# Fitting a nanobody to an acidic, partly hydrophobic site on TsaE

This site posed a problem of mixed chemistry: glutamates and an aspartate, which are costly to strip of water, lay beside aromatic rings and a proline-containing loop. The target was TsaE, a tRNA threonylcarbamoyladenosine biosynthesis protein from Robiginitalea biformata. Every structure and binding verdict here came from prediction, not measurement.

Target: MKSLDYSLSQIGEAARFILDNAHSKIVCFKGDLGAGKTTLIKEICTILEIEGQVQSPTFGIANEYTLMDSGESIFHLDCYRINCSEEALDFGIEEYLNNGKYVFIEWPDIVDSLLPEMRTEIVILLLNHESRRLTLKNFNT

Starting nanobody: EVQLVESGGGLVQTGDSLRLSCAASGSTFGIRISAWFRQAPGKQRELVARVTKSGRISYADFAKVRFTISRDTAKQTVYLQMSSLRPEDTAVYYCAVLKGIRDYWGQGTQVTVSS

The predicted pose of the binder on its target:
């Protein structure tokens, strides 16, 4: 388990810390609304040099990005509006988890039973309006 | 790979009912979700209703009382029954499906509700 305190101006450092220490491409993000989960995920995508977002209106749940050099996909899942794990299966969450590509998952608790045992978990705690603490844990490594 | 054709739109009066149809053809195996969206002039496209392969249905708040989504799996067709139509329901209505992790869209059908 590793941790880092960071401010919004240091979000690039936080994103690199995650990439340097994550042992899985399945990366879950926990934290309260407004903790900056989405912003941190987008910064990670910037470091990975995405070309742009492929518009995939999976009804607001899954976003796909394409890596500039390889054309390979990265996925960002926002499970905030999923009501039960069966709904996640209806949306095909297993296809995102089983393709060997990065999958960044916000609000993972409702789909916890569907997640692989080998995964990385990020917990973001608001310390104050401008600073956060992230805690990184690698599971089953 | 999947083609979607909407039909059933048109000009109707306030209080009327209308049934939209969306016929899916081509490679329809693997469709997980079928949905209706609408886009009124000057507004963003918004969900109206969706139904999953398992039969789970969700509605937008404005649609919960007046609209019903259904599907006929034998015909590969999804319906939107609209009742008590109002001028604010005027929009282009789009059918959409999620197949695997890819979405497919129809060209839309115009619904116009006059007072």

Numbering is sequential along each chain, not an antibody scheme. Each variant was made from the running best, initially the starting nanobody, and compared with it.

## 1. L98F

Leu98 in the binder's CDR3 rested against target Phe59 and Phe91. Changing it to phenylalanine gave a poorer predicted binder. The complex could not be modelled reliably, so it is only a guess that the rigid ring fitted badly among the target's aromatics.

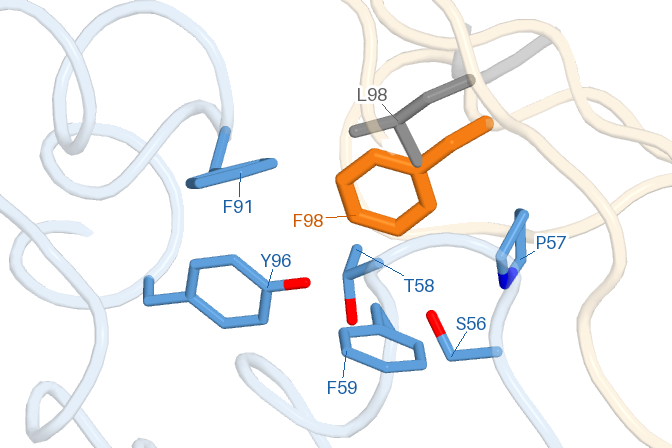
L98F, with the old side chain gray, the new one orange and target residues, including Phe59 and Phe91, blue. Dashes in these pictures mark polar contacts in a single prediction; some don't hold up in repeat predictions, and the text doesn't count them.

## 2. R32E + R50M

Binder Arg32 (CDR1) formed salt bridges to target Glu94 and Glu95, hydrogen-bonded to the Leu89 backbone and lay along Asp90, Phe91 and Gly92. Binder Arg50 (CDR2) paired with target Glu87. The variant was a poorer predicted binder, with no trustworthy placement. Removing two positive charges and adding a negative one probably suited this acidic surface badly.

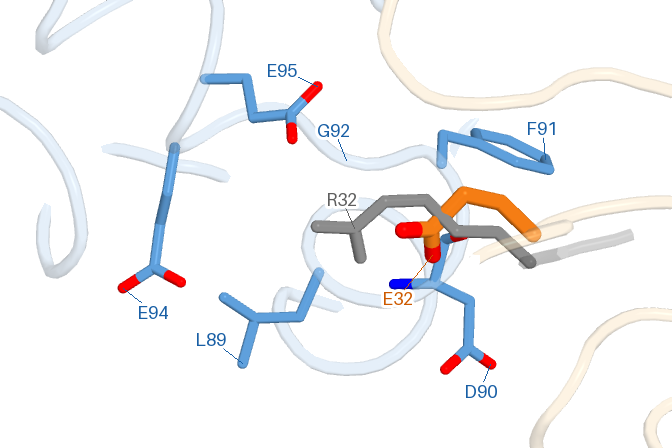
R32E near target Asp90, Phe91, Glu94 and Glu95.

## 3. I101D + D103F

In CDR3, Ile101 contacted target Phe75, Glu95 and Tyr96, while binder Asp103 only grazed target Ser56 and Pro57. Together the mutations made a poorer predicted binder, and its pose was uncertain. A carboxylate in the isoleucine's largely aromatic niche was a plausible cause, though neither mutation was tested alone.

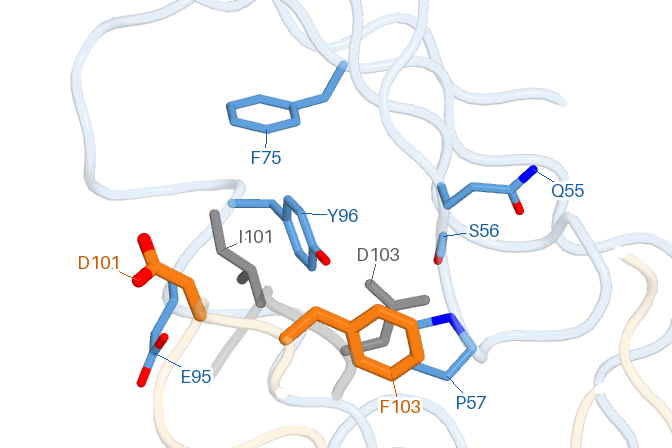
I101D + D103F with target Pro57, Phe75, Glu95 and Tyr96.

## 4. R56N + L98E

Binder Arg56 (CDR2) lay against target Glu87 and formed a salt bridge with Asp90, while binder Leu98 touched target Phe59 and Phe91. The result was a poorer predicted binder that could not be placed with confidence. Losing the ion pair, bringing charge to the rings, or both may have been responsible.

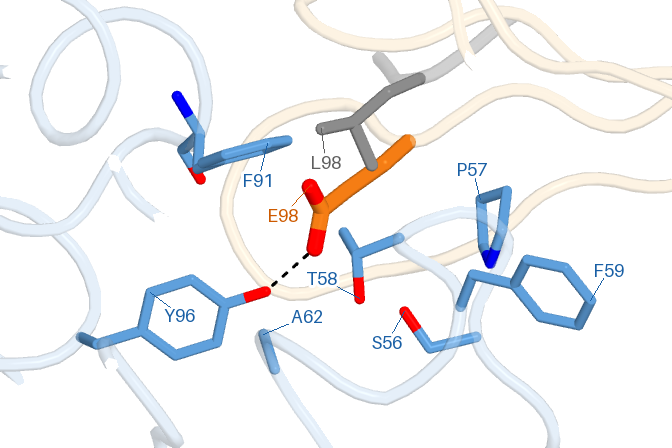
L98E with target Pro57, Phe59, Phe91 and Tyr96.

## 5. R32Y

Tyrosine replaced binder Arg32, the salt-bridge partner of target Glu94 and Glu95. The variant was a comparable predicted binder, and the start remained the running best. Tyr32 hydrogen-bonded to target Glu95 and lay over Asp90, Phe91 and Gly92. Elsewhere, target Phe59 lost binder Ile33, Ala35 and Phe37 but gained Leu47, so gains and losses may have cancelled.

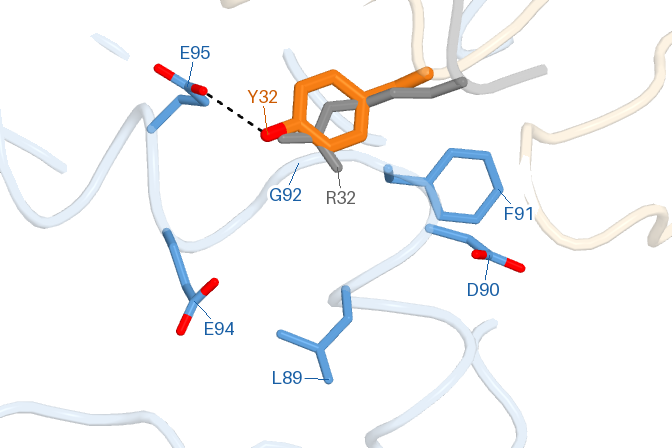
R32Y beside target Asp90, Phe91, Gly92, Glu94 and Glu95.

## 6. R32H + S54E

This pair altered binder Arg32, with its salt bridges, and Ser54 (CDR2), which hydrogen-bonded to target Asp90. It produced a poorer predicted binder. No dependable pose emerged, but a mostly neutral histidine could hardly keep the salt bridges, and glutamate would be expected to repel Asp90.

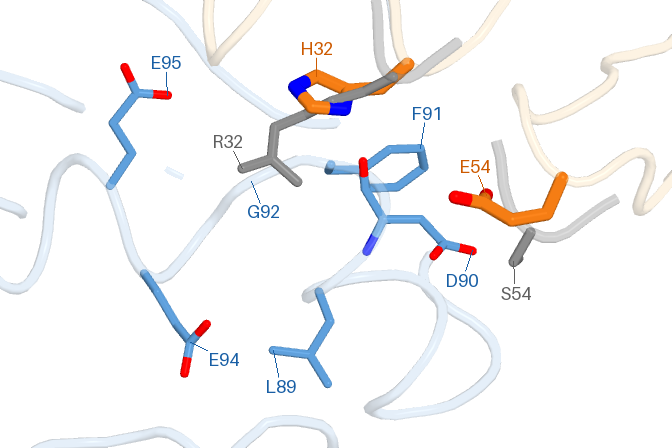
R32H + S54E near target Asp90, Glu94 and Glu95.

## 7. R50N + D103E

Binder Arg50 had its salt bridge to target Glu87, and binder Asp103 sat at the fringe of target Ser56 and Pro57. This variant was a better predicted binder, and both mutations were carried forward.

The nanobody shifted on the target. Asn50 hydrogen-bonded to the backbone of target Pro57 and leaned on Phe59, while Glu103 reached target Val54 but came near the like charge of Glu64. Binder Ile33 traded target Phe59 for Pro57, and binder Arg32 lost its bridge to target Glu94. The short amide may have let the proline loop settle against the nanobody, although this variant alone could not divide the credit.

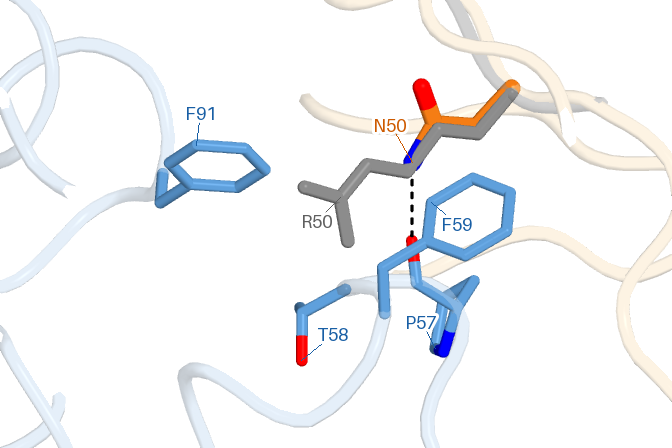
R50N with target Pro57, Thr58, Phe59 and Phe91, the old binder superimposed on the new pose.

## 8. R32Y

In the shifted pose, binder Arg32 merely rested against target Gly92 and Glu95. Tyrosine now gave a far better predicted binder, which became the running best. It kept those contacts, added target Phe91 and hydrogen-bonded to Glu95. The likely difference from variant 5 was that arginine no longer had salt bridges to give up. A mutation that changes little can be worth retrying after the pose moves.

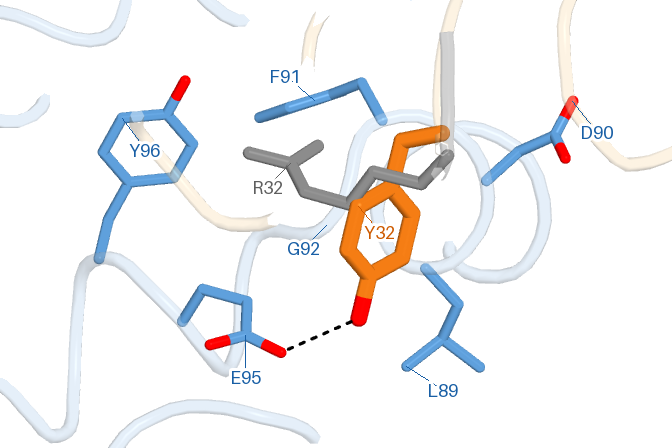
R32Y with target Phe91, Gly92 and Glu95.

## 9. N50R

This reversion removed binder Asn50, which held the target's Pro57 backbone and touched Phe59. The outcome was a far poorer predicted binder. Arg50 regained target Glu87 and contacted Phe91, but binder Ile33 and Leu47 left target Pro57, and binder Arg56 lost its own bridge to Glu87. Holding the loop apparently mattered more than a charge match at position 50.

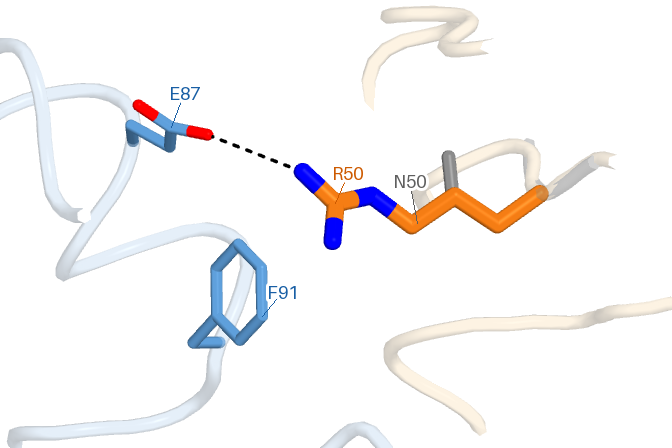
N50R near target Glu87 and Phe91, with the old binder overlaid on the new pose.

## 10. I33T + G100S

Binder Ile33 (CDR1) sat against target Pro57 and Thr58, whereas Gly100 (CDR3) scarcely reached target Glu95. Mutating both yielded a far poorer predicted binder with no reliable pose. Threonine may have offered the proline too little nonpolar surface, or serine may have restricted the CDR3 backbone.

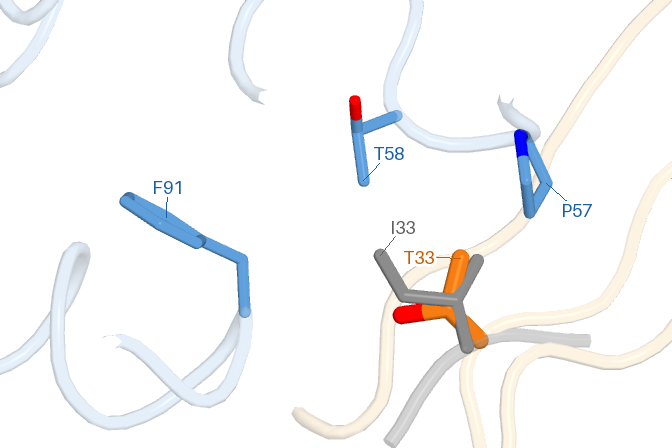
I33T with target Pro57, Thr58 and Phe91.

## 11. A35W

Ala35 in CDR1 made only glancing contact with target Pro57. With tryptophan there, the nanobody was a far poorer predicted binder. The indole reached Pro57, but binder Ile33 and Phe37 lost that residue, and binder Arg45 lost a backbone hydrogen bond to target Gln55. The added bulk seemed to displace more than it contributed.

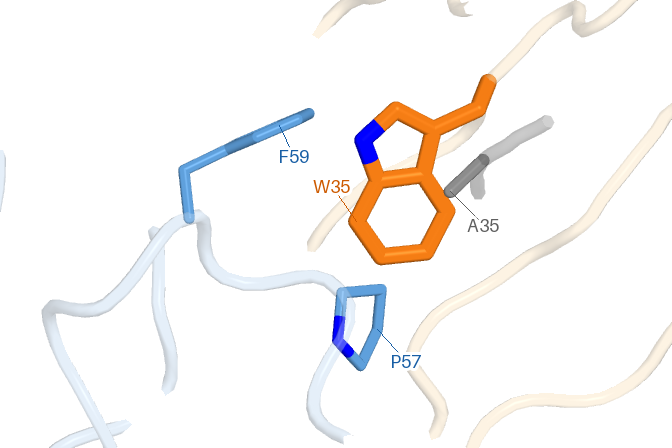
A35W beside target Pro57 and Phe59.

## 12. I33W

Tryptophan took the place of binder Ile33, next to target Pro57 and Thr58. This was a far poorer predicted binder. Its pose was too uncertain to interpret, though crowding of the proline loop would be a reasonable explanation.

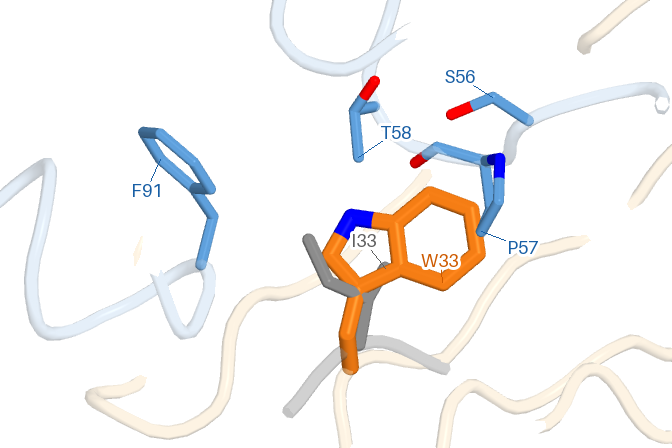
I33W near target Pro57, Thr58 and Phe91, with the variant placed on the earlier design's pose.

## 13. K53S + L98I

Binder Lys53 (CDR2) brushed target Asp90, and binder Leu98 now only skimmed target Pro57, Thr58, Phe91 and Tyr96. The pair made a poorer predicted binder. Ser53 hydrogen-bonded to Asp90, Ile98 met Pro57, and CDR3 gained backbone hydrogen bonds to target Phe91 and Glu95. However, binder Tyr32 lost its contacts with target Phe91 and Gly92 and its hydrogen bond to Glu95, which probably outweighed those gains.

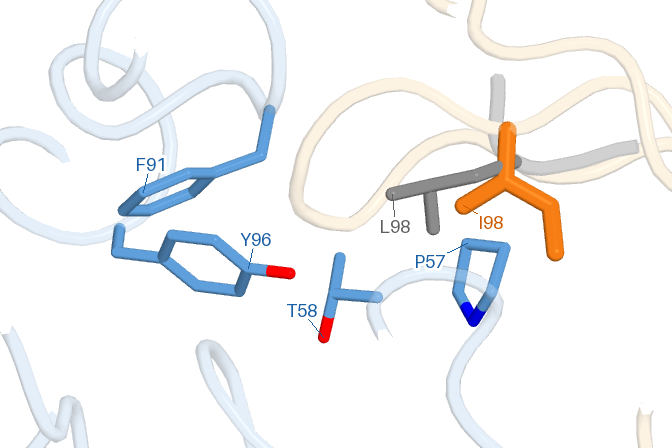
L98I among target Pro57, Thr58, Phe91 and Tyr96.

## 14. L98E

Here binder Leu98, loosely surrounded by target Pro57, Thr58, Phe91 and Tyr96, was mutated alone. Glutamate left the nanobody a poorer predicted binder. It hydrogen-bonded to target Tyr96, but that presumably did not repay the cost of desolvating a charge in mostly nonpolar surroundings.

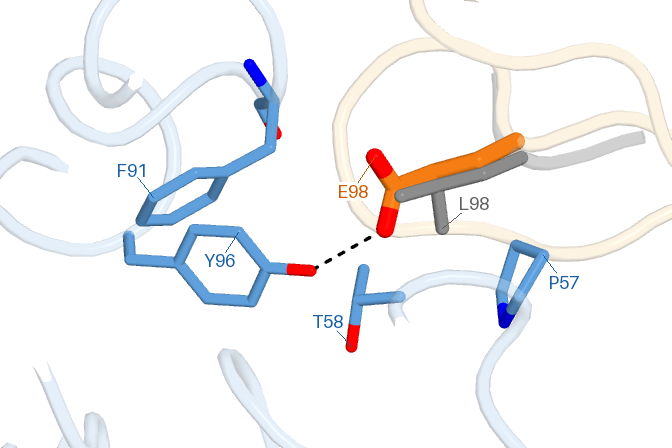
L98E among target Pro57, Thr58, Phe91 and Tyr96.

## 15. S54H

Binder Ser54 hydrogen-bonded to target Asp90 through both backbone and side chain. Substituting histidine produced a far poorer predicted binder, without a credible pose. A small hydroxyl can cradle a carboxylate together with the backbone, a geometry the larger ring probably could not reproduce.

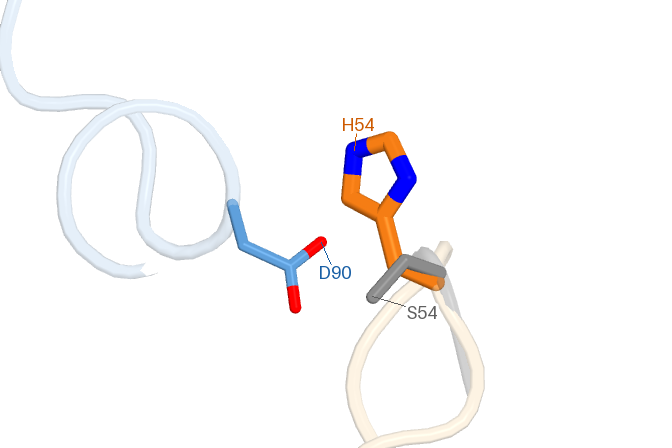
S54H beside target Asp90, with the variant placed on the earlier design's pose.

## 16. N50K

Lysine replaced binder Asn50, the partner of the target's Pro57 backbone and Phe59. A far poorer predicted binder resulted. Lys50 made only faint contact with target Phe91, and the pose shifted, moving binder Ile33 and Phe37 from target Pro57 to Phe59. Like arginine, this long cation seemed unable to anchor the loop as asparagine had.

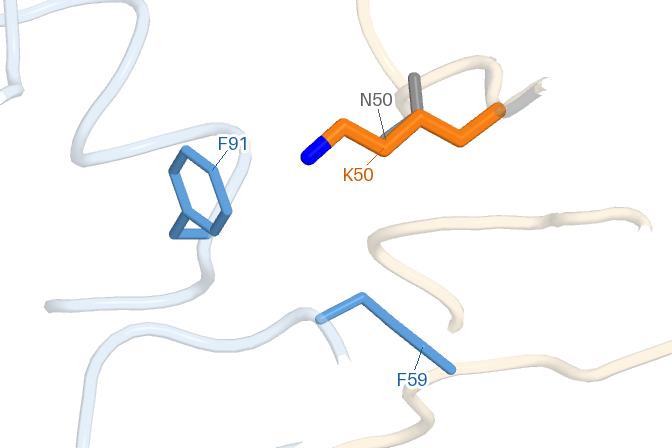
N50K near target Phe59 and Phe91, with the old binder overlaid on the new pose.

## 17. E103L

Binder Glu103 in CDR3 sat close to target Glu64. The leucine variant was a better predicted binder and became the running best. Leu103 nestled against target Gln55 and Pro57, so it likely both relieved charge repulsion and extended the nonpolar cover over the loop.

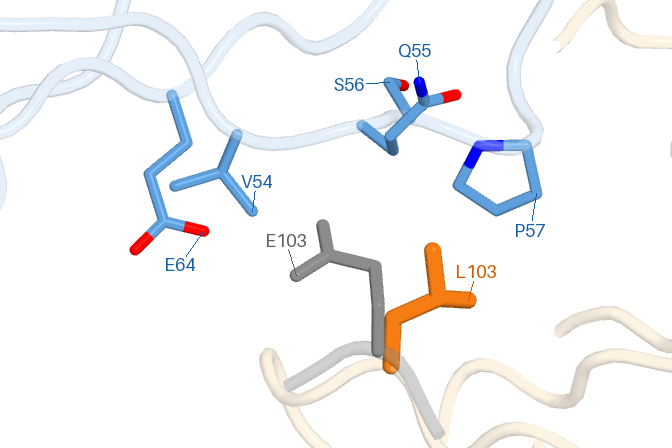
E103L with target Gln55, Pro57 and Glu64.

## The best design and what the predictions favored

Variant 17 was the overall best. It differed from the start by R32Y + R50N + D103L and was a far better predicted binder, with a confidently modelled interface.

Final nanobody: EVQLVESGGGLVQTGDSLRLSCAASGSTFGIYISAWFRQAPGKQRELVANVTKSGRISYADFAKVRFTISRDTAKQTVYLQMSSLRPEDTAVYYCAVLKGIRLYWGQGTQVTVSS

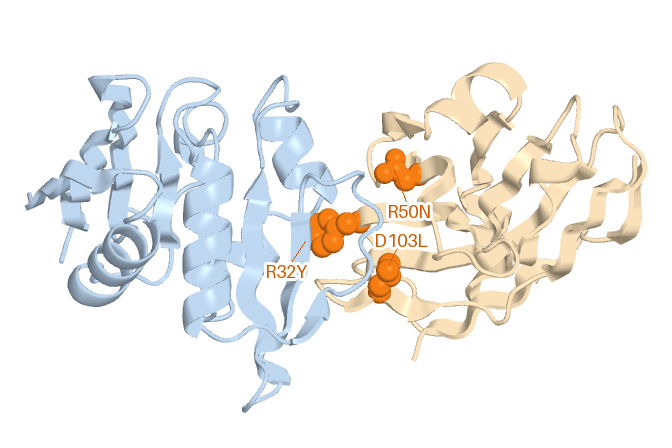
The whole final complex, with the target pale blue, the binder pale orange and the side chains that differ from the start as orange spheres.

The predictions favored a close fit around the target's loop from Gln55 to Phe59. A short, neutral amide at binder position 50 hydrogen-bonded to its backbone, while hydrophobic Ile33, Phe37, Leu47, Leu98 and Leu103 of the binder enclosed target Pro57.

On the acidic side, they favored tyrosine at binder position 32, lying over target Phe91 and Gly92 and bonding to Glu95. The binder's small hydroxyl residues Thr52 and Ser54 held target Asp90 together with binder Arg56, and binder Ile101 covered target Phe75 and Tyr96. Positions 52, 56 and 101 were never mutated alone, so their importance was less certain.

The predictions disfavored long cations at binder position 50, bulky rings at 33, 35, 54 and 98, and carboxylates at 98 and 103. Despite the site's acidity, a new salt bridge or hydrogen bond did not pay off when it came with a looser hold on target Pro57 or a displaced binder Tyr32.